Engineer: The target is the thiol-disulfide oxidoreductase ResA from Emticicia: MSKYLILFLLSLLSFKTFAQEENPYEAYKVKWIGKPAPDFKYKDISGKEFFLSDLKGKVVLMNCWFINCSGCRIEYPGLQNLKNRLEKQHKADQIVLLSLALDSKEQLQEYLKKMPLNFFHMADAGEITQGIYGALGFPTNLIIDKNGIIRHIKLGGSPQSADDIEYEMLQLLKK

The starting minibinder is: MKKDILYFSFYLLKDWPKDIPKEEVLEAFKKKAEEVGFPLDLPKTKKINGKEYDFIGEIYYDEKLKKWILDADYEEK

Folding the sequences together gives this model.
């Protein structure tokens, strides 16, 4: 019963658009790319704390996600190898990888035991990801340059996400 | 050949009860999307780089998060 209602309501959302566009979320990218990243206190699940602004001088990935997110799971295996690839290229000290998960600290810690990811990890991050950065969709990956400016945004997950993210971060290091 | 799937999920900050009507939940997603400038355009089908995709997403309540999720997933035809 509810599937029929939801499908009907979703079809009504498309009435105003005759032609399909390749990137329906381009407005979010236009809004944020080229802008200073809003500052906030990053609280790692280990207890380490810093402000995002303390990371100026480095390229930063903000990976906004949640555990049951379908697209997040698709990109996760590639992200698991990202830190190692950066180390092999001698770039790991110039890049910071930040995970911002909507899940509770307890849920996130349990998940990471089974699915380790060599990033900094913030739990309960909804006030930052959705509240400050306006990210309604997940995964959302923001890449911030050494001057704290948002330069690249990837919306949604794919098997190529980590390769695309790696490429963009390395390009920003050359500047 | 494995079908390509585009994966994108929406998630509300506000905790909503499990038993409210889904159309009210969908209106909340739409309203929030308007507030943050994140367009909520979920056509039944769409075309990307010459490939056509069907909407296969759903709206459901996630018991662990205690939040409503809108999966906006698309599967290649």
């Amino acid at each position: 019963m509810s599937k029929y209602l939801i499908l009907f309501l979703l079809s009504l959302l498309s009435f105003k658009t005759f032609a399909q566009e390749e990137n329906p979320y381009e407005a979010y990218k236009v809004k944020w790319i080229g802008k200073p990243a809003p500052d906030f206190k990053y609280k790692d699940i280990s207890g380490k704390e810093f402000f995002l602004s303390d990371l100026k001088g480095k390229v930063v990935l903000m990976n906004c996600w949640f555990i049951n997110c379908s697209g997040c799971r698709i990109e996760y295996p590639g992200l698991q190898n990202l830190k190692n690839r950066l180390e092999k290229q001698h770039k790991a000290d110039q890049i910071v990888l930040l995970s911002l998960a909507l899940d509770s600290k307890e849920q996130l810690q349990e998940y990471l035991k089974k699915m380790p990811l060599n990033f900094f990890h913030m739990a309960d991050a909804g006030e930052i990801t959705q509240g400050i950065y306006g990210a309604l969709g997940f995964p959302t990956n923001l890449i911030i340059d050494k001057n704290g400016i948002i330069r690249h945004i990837k919306l949604g997950g794919s098997p190529q996400s980590a390769d695309d993210i790696e490429y963009e971060m390395l390009q920003l290091l050359k500047k | 050949m494995k079908k390509d799937i585009l994966y994108f999920s929406f998630y509300l900050l506000k905790d909503w009860p499990k038993d409210i009507p889904k159309e009210e939940v969908l209106e909340a997603f739409k309203k929030k999307a308007e507030e943050v400038g994140f367009p909520l355009d979920l056509p039944k089908t769409k075309k990307i780089n010459g490939k056509e995709y069907d909407f296969i997403g759903e709206i459901y309540y996630d018991e662990k998060l205690k939040k409503w999720i809108l999966d906006a997933d698309y599967e290649e035809k």

Analyst: Every structure and every effect on binding here comes from computation, not experiment.

Engineer: What's changing the binder's loop residue Lys64 to Asn likely to do to binding?

Analyst: The starting design, our template, has no reliable placement on the target, so Lys64 has no known partners. Predicted binding stays about the same, and we keep the template. Asn64 does touch target Gln107, with a backbone hydrogen bond, but to no apparent benefit.

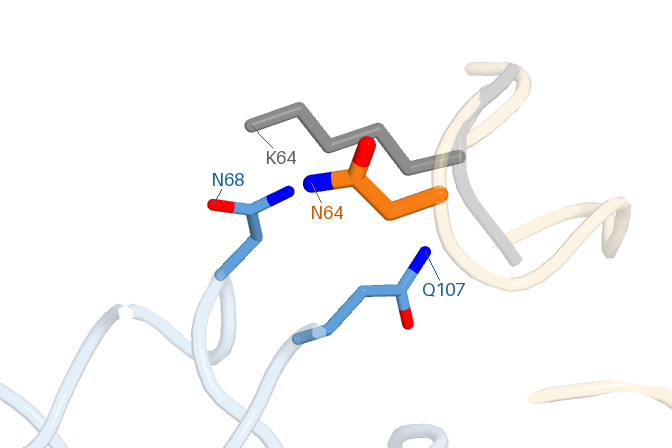
Lys64 to Asn near target Asn68 and Gln107, with the old side chain gray, the new one orange and target residues blue. Each close-up shows one of several predicted models, with close polar atoms joined by dashes; the discussion ignores those that don't recur across predictions.

Engineer: If you tried Lys22 to Arg and Lys32 to Arg in the helix, with Leu42 to Met in a loop, what would you anticipate?

Analyst: Essentially no change in predicted binding, so the template stays. These swaps preserve charge or greasiness, and the binder's position remains uncertain.

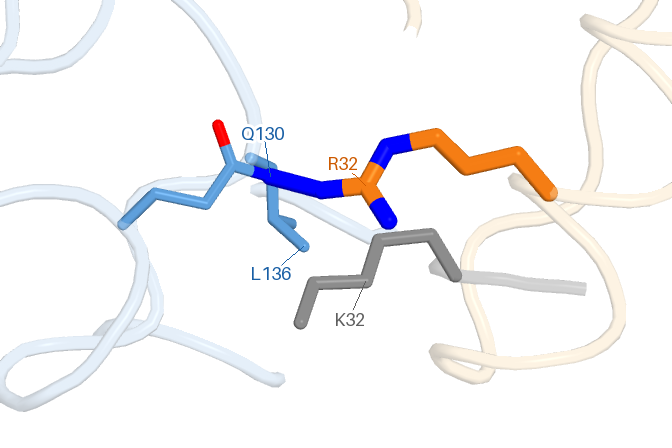
Lys32 to Arg, with target Gln130 and Leu136.

Engineer: Characterise the effect of Tyr11 to Leu in the first strand, Lys46 to Leu in the second, and Leu13 to Lys and Phe38 to Gln in loops.

Analyst: Unfavourable: predicted binding suffers. Neither template nor mutant docks convincingly, so contacts can't explain it.

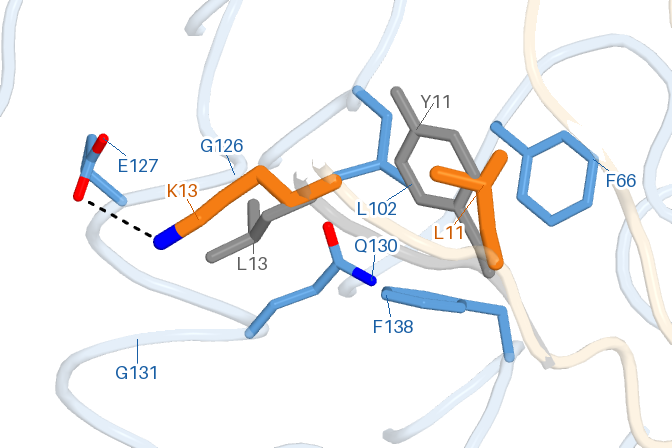
Tyr11 to Leu and Leu13 to Lys, with target residues including Phe66, Leu102, Gln130 and Phe138.

Engineer: What are Lys22 to Gln, Lys46 to Glu and, in a loop, Pro43 to Tyr likely to do?

Analyst: They're expected to diminish binding. The mutant loses positive charge and a rigid proline, but no dependable interface shows whether either matters.

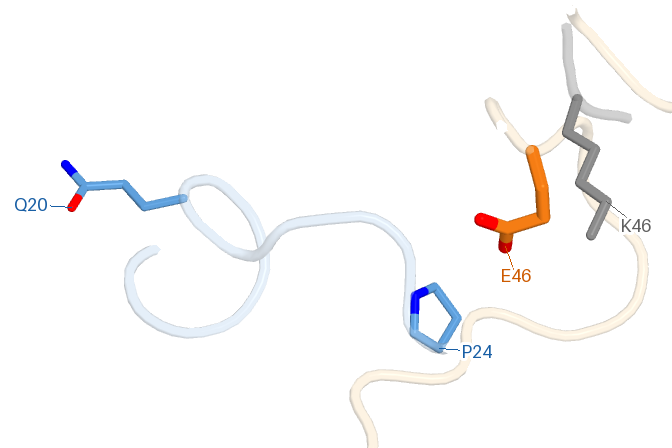
Lys46 to Glu, with target Gln20 and Pro24.

Engineer: What would you anticipate from Ile5 to Lys, in the first strand?

Analyst: Essentially no change in modelled binding. Trading a greasy side chain for a charged one leaves the placement unresolved, and the template stands.

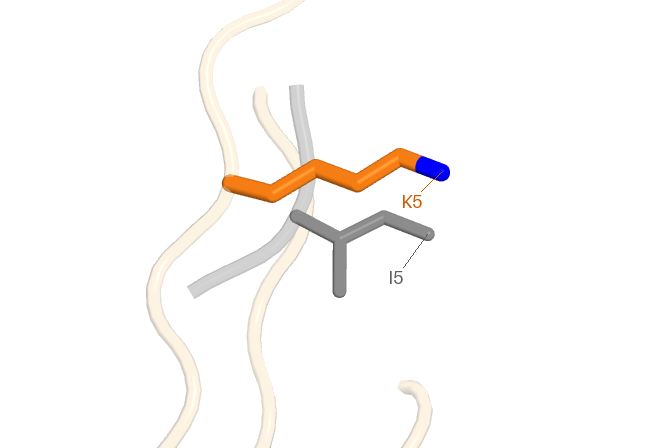
Ile5 to Lys, with no target residue close enough to draw.

Engineer: Characterise Phe10 to Trp, further along that strand.

Analyst: Unfavourable, by the prediction. The ring system is larger, but without a trustworthy complex I can't say that crowding is the cause.

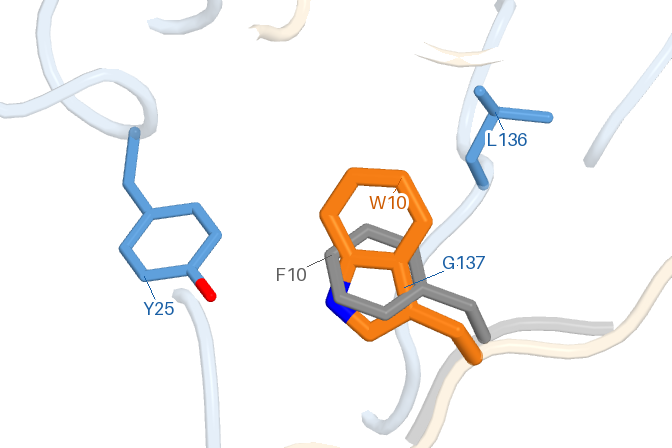
Phe10 to Trp, with target Tyr25, Leu136 and Gly137.

Engineer: What's the likely effect of Ser9 to Ala in that strand, Leu26 to Ile in the helix and Pro43 to Phe?

Analyst: Binding is predicted to weaken, again with no settled position. Both mutants with an aromatic at 43 fare worse, though neither isolates it.

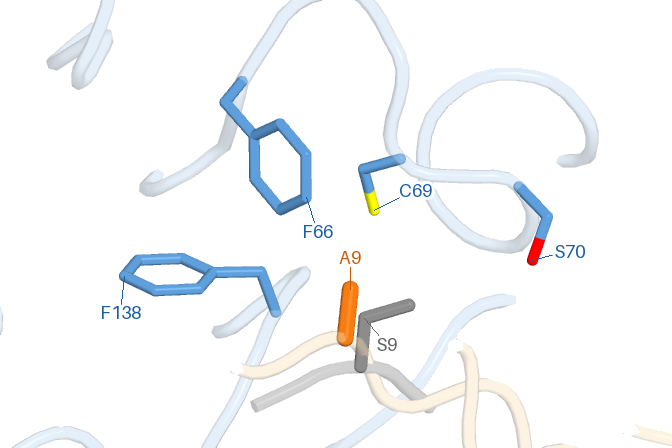
Ser9 to Ala, with target Phe66, Cys69, Ser70 and Phe138.

Engineer: Suppose you tried Glu23 to Met and Lys32 to Phe in the helix, with Gly37 to Ala and Leu42 to Met in loops?

Analyst: I'd anticipate a decline. The helix becomes greasier, yet no clear interface emerges to explain the result.

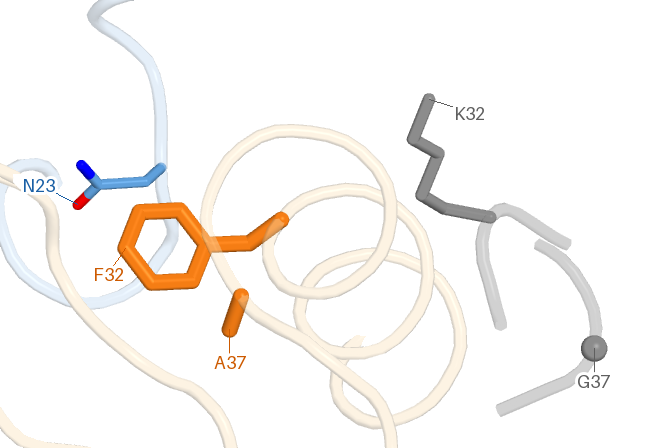
Lys32 to Phe and Gly37 to Ala near target Asn23, with the old binder laid onto the new pose.

Engineer: Characterise Phe55 to Leu, in the third strand.

Analyst: Neutral: computed binding is about the same, so the template stays. The position remains hydrophobic and the docking ambiguous.

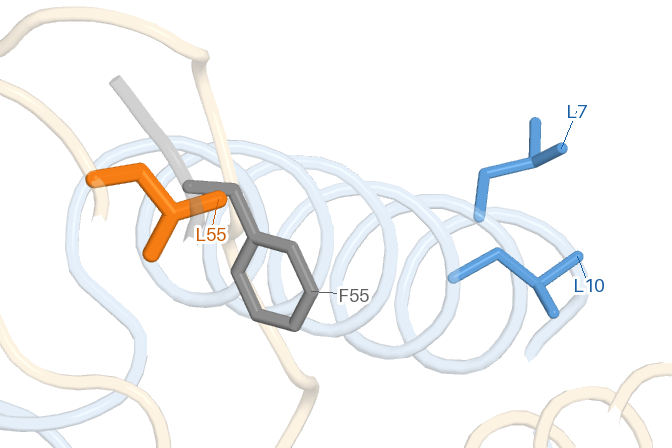
Phe55 to Leu, with target Leu7 and Leu10.

Engineer: What are Pro39 to Glu in a loop, Asp62 to Trp in the fourth strand and Ala72 to Asp in the fifth likely to do?

Analyst: They're predicted to diminish binding. Each alters the chemistry sharply, but I have no credible contacts to tell them apart.

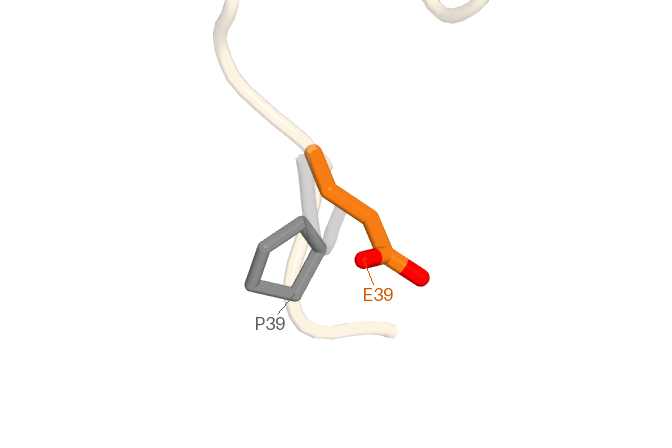
Pro39 to Glu, with the old binder laid onto the new pose and no target residue close enough to draw.

Engineer: If you combined Lys32 to Arg with the loop changes Phe38 to Val and Asp41 to Tyr?

Analyst: I'd expect a decline, with the placement still uncertain. Both mutants lacking Phe38 do worse, although both carry other changes.

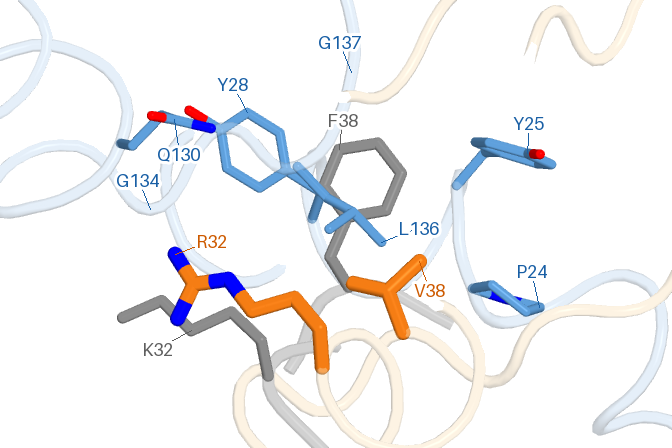
Phe38 to Val and Lys32 to Arg, with target residues including Pro24, Tyr25, Gln130 and Leu136.

Engineer: Characterise Phe10 to Tyr.

Analyst: Phe10 has no established partners. The change is favourable: predicted binding improves, and this mutant becomes the template. The binder now takes a defined position, with Tyr10 hydrogen bonding to target Tyr25 and resting against target Leu136 and Gly137. Only a hydroxyl is added, so it plausibly anchors the ring in a way neither Phe nor Trp can.

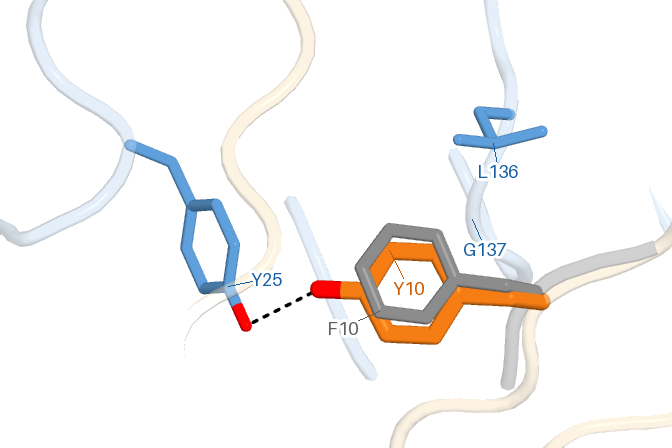
Phe10 to Tyr, with target Tyr25, Leu136 and Gly137.

Engineer: What are Tyr7 to Asn in the first strand, Tyr10 to Trp and Lys32 to Gln likely to do?

Analyst: Tyr7 lies against target Ser70, Gly71, Ile74 and Gly157, pairing backbones with the last. Tyr10 holds target Tyr25, and Lys32 touches target Gln130 and Leu136. Modelled binding diminishes, and the defined placement disappears. Losing both tyrosines may remove the strand's anchors, though the changes can't be separated.

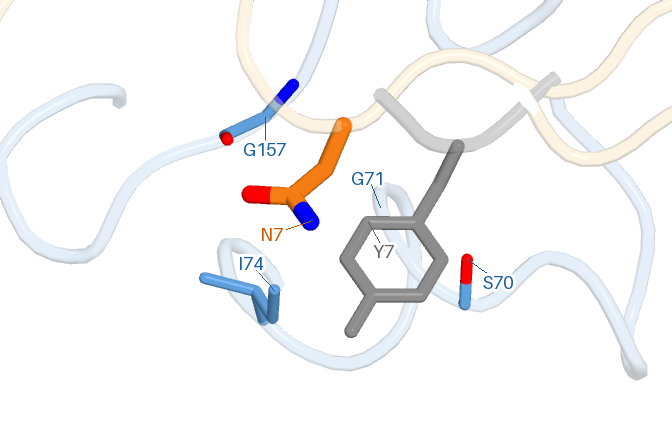
Tyr7 to Asn, with target Ser70, Gly71, Ile74 and Gly157.

Engineer: What would you anticipate from Tyr11 to Val, Asp71 to His in the fifth strand, and Trp16 to Leu and Ile20 to Thr in a loop?

Analyst: Tyr11 contacts target Leu102 and Phe138, and its backbone hydrogen bonds to target Gln130 and Leu136. Asp71 grazes target Ser70, while the loop pair make no lasting contact. I'd anticipate a large improvement, making this the template.

Val11 keeps those contacts and adds target Phe66. His71 brushes target Asn68 and Ser70, the loop pair stay clear, and binder Leu13 and Leu65 reach target Leu102. Compact, strand-favouring valine may let the hydrophobic surfaces close together, but the credit belongs to the set.

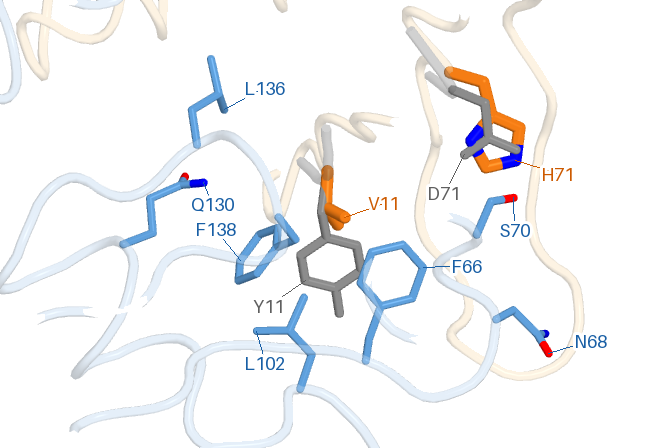
Tyr11 to Val and Asp71 to His, with target residues including Phe66, Asn68, Ser70, Leu102 and Phe138.

Engineer: Characterise Ser9 to Met, Pro39 to Arg and, in the second strand, Lys47 to Arg.

Analyst: Ser9 touches target Phe66 and pairs backbones with target Phe138. Pro39 sits against target Pro24 and Tyr25, and Lys47 has no regular partner. The effect is strongly unfavourable: predicted binding suffers greatly.

Met9 adds target Cys69 and Ser70, neither arginine holds the target, and the binder shifts. Binder Val36 and Phe38 gain contacts, but Tyr10 loses its hydrogen bond, Tyr7 leaves target Ser70 and Leu13 leaves target Leu102. Methionine may be too long here, pushing the strand off its anchors.

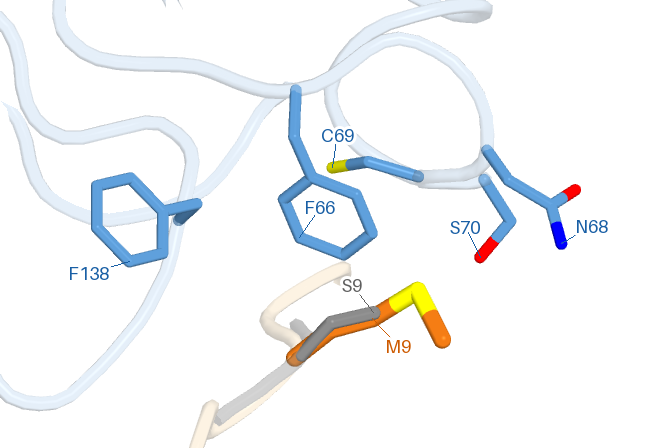
Ser9 to Met, with target Phe66, Asn68, Cys69, Ser70 and Phe138.

Engineer: What are Pro39 to Lys, Ile56 to Val and Lys77 to Arg, all in loops, likely to do?

Analyst: Only Pro39 steadily touches the target, at Pro24 and Tyr25. The changes are expected to enhance binding, and this becomes the template.

None of the new residues holds the target, so the gain seems indirect. Binder Ser9 now hydrogen bonds to target Ser70, Phe38 meets target Pro24 and Lys64 meets target Gln107, while Tyr10 and Leu13 shed some contacts. Pro39's contacts look dispensable, which suggests their loss doesn't explain the previous mutant's decline.

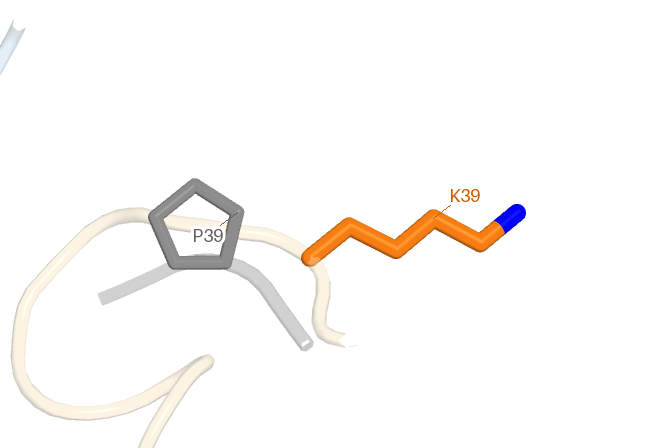
Pro39 to Lys, with the old binder laid onto the new pose and no target residue close enough to draw.

Engineer: If you tried Ile5 to Lys, Lys64 to Asn and, in the fourth strand, Tyr60 to Ala?

Analyst: Ile5 has no consistent contact, Lys64 touches target Gln107 and Tyr60 skims target Asn68. I'd anticipate an improvement, and these changes are kept.

Lys5 reaches target Pro159, Asn64 adds a backbone hydrogen bond to target Gln107, and Ala60 stays clear. Binder Val11 loses target Leu102 and Gln130, and Leu13 also leaves Gln130. Lys5 and Asn64 are each neutral in the starting design, so they may help only once the binder is seated, or Ala60 may be responsible.

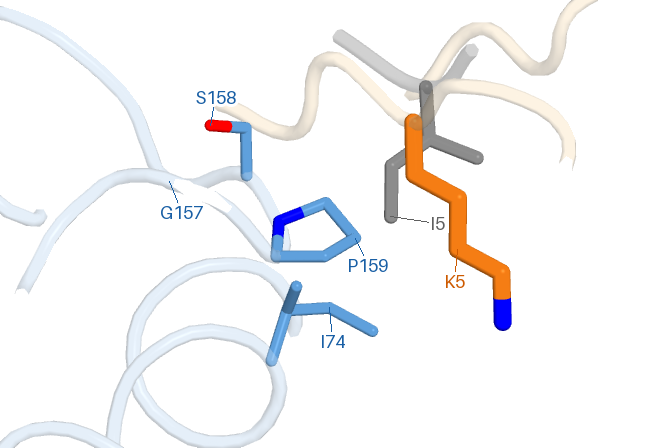
Ile5 to Lys, with target Ile74, Gly157, Ser158 and Pro159.

Engineer: Which design is best overall?

Analyst: That last mutant, predicted to bind far better than the start and with a confidently modelled interface: MKKDKLYFSYVLLKDLPKDTPKEEVLEAFKKKAEEVGFKLDLPKTKKINGKEYDFVGEIAYDENLKKWILHADYEER

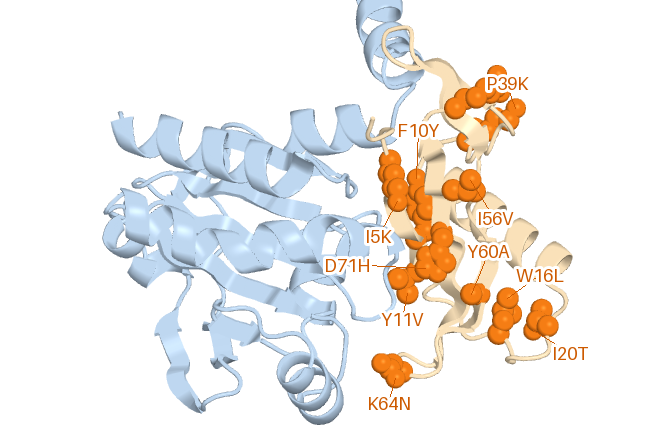
The final complex, with the target pale blue, the binder pale orange and side chains that differ from the start as orange spheres.

Engineer: So what does this target want from a binder?

Analyst: The predictions favour a strand that pairs its backbone with target Gly157 and Phe138, through binder positions 7 and 9. Aromatic Tyr7 covers target Ser70, Gly71 and Ile74, while Phe8 lies among target Tyr25, Leu136, Phe138 and Leu155. Position 10 favours tyrosine, bonding to target Tyr25, the only gain traced to a single change. Small, polar Ser9 and compact, hydrophobic Val11 suit the surface by target Phe66.

Around that strand, hydrophobic binder residues Leu65 and Ile69 also cover target Phe66, and Phe38 meets target Pro24. Polar ones serve the rim: binder Asp62 bonds to target Asn68, Asn64 to target Gln107, and His71 and Asp73 to target Ser70.

The predictions argue against Trp at 10 and, less certainly because those changes come in groups, against bulk at 9 or losing the rings at 7 and 38.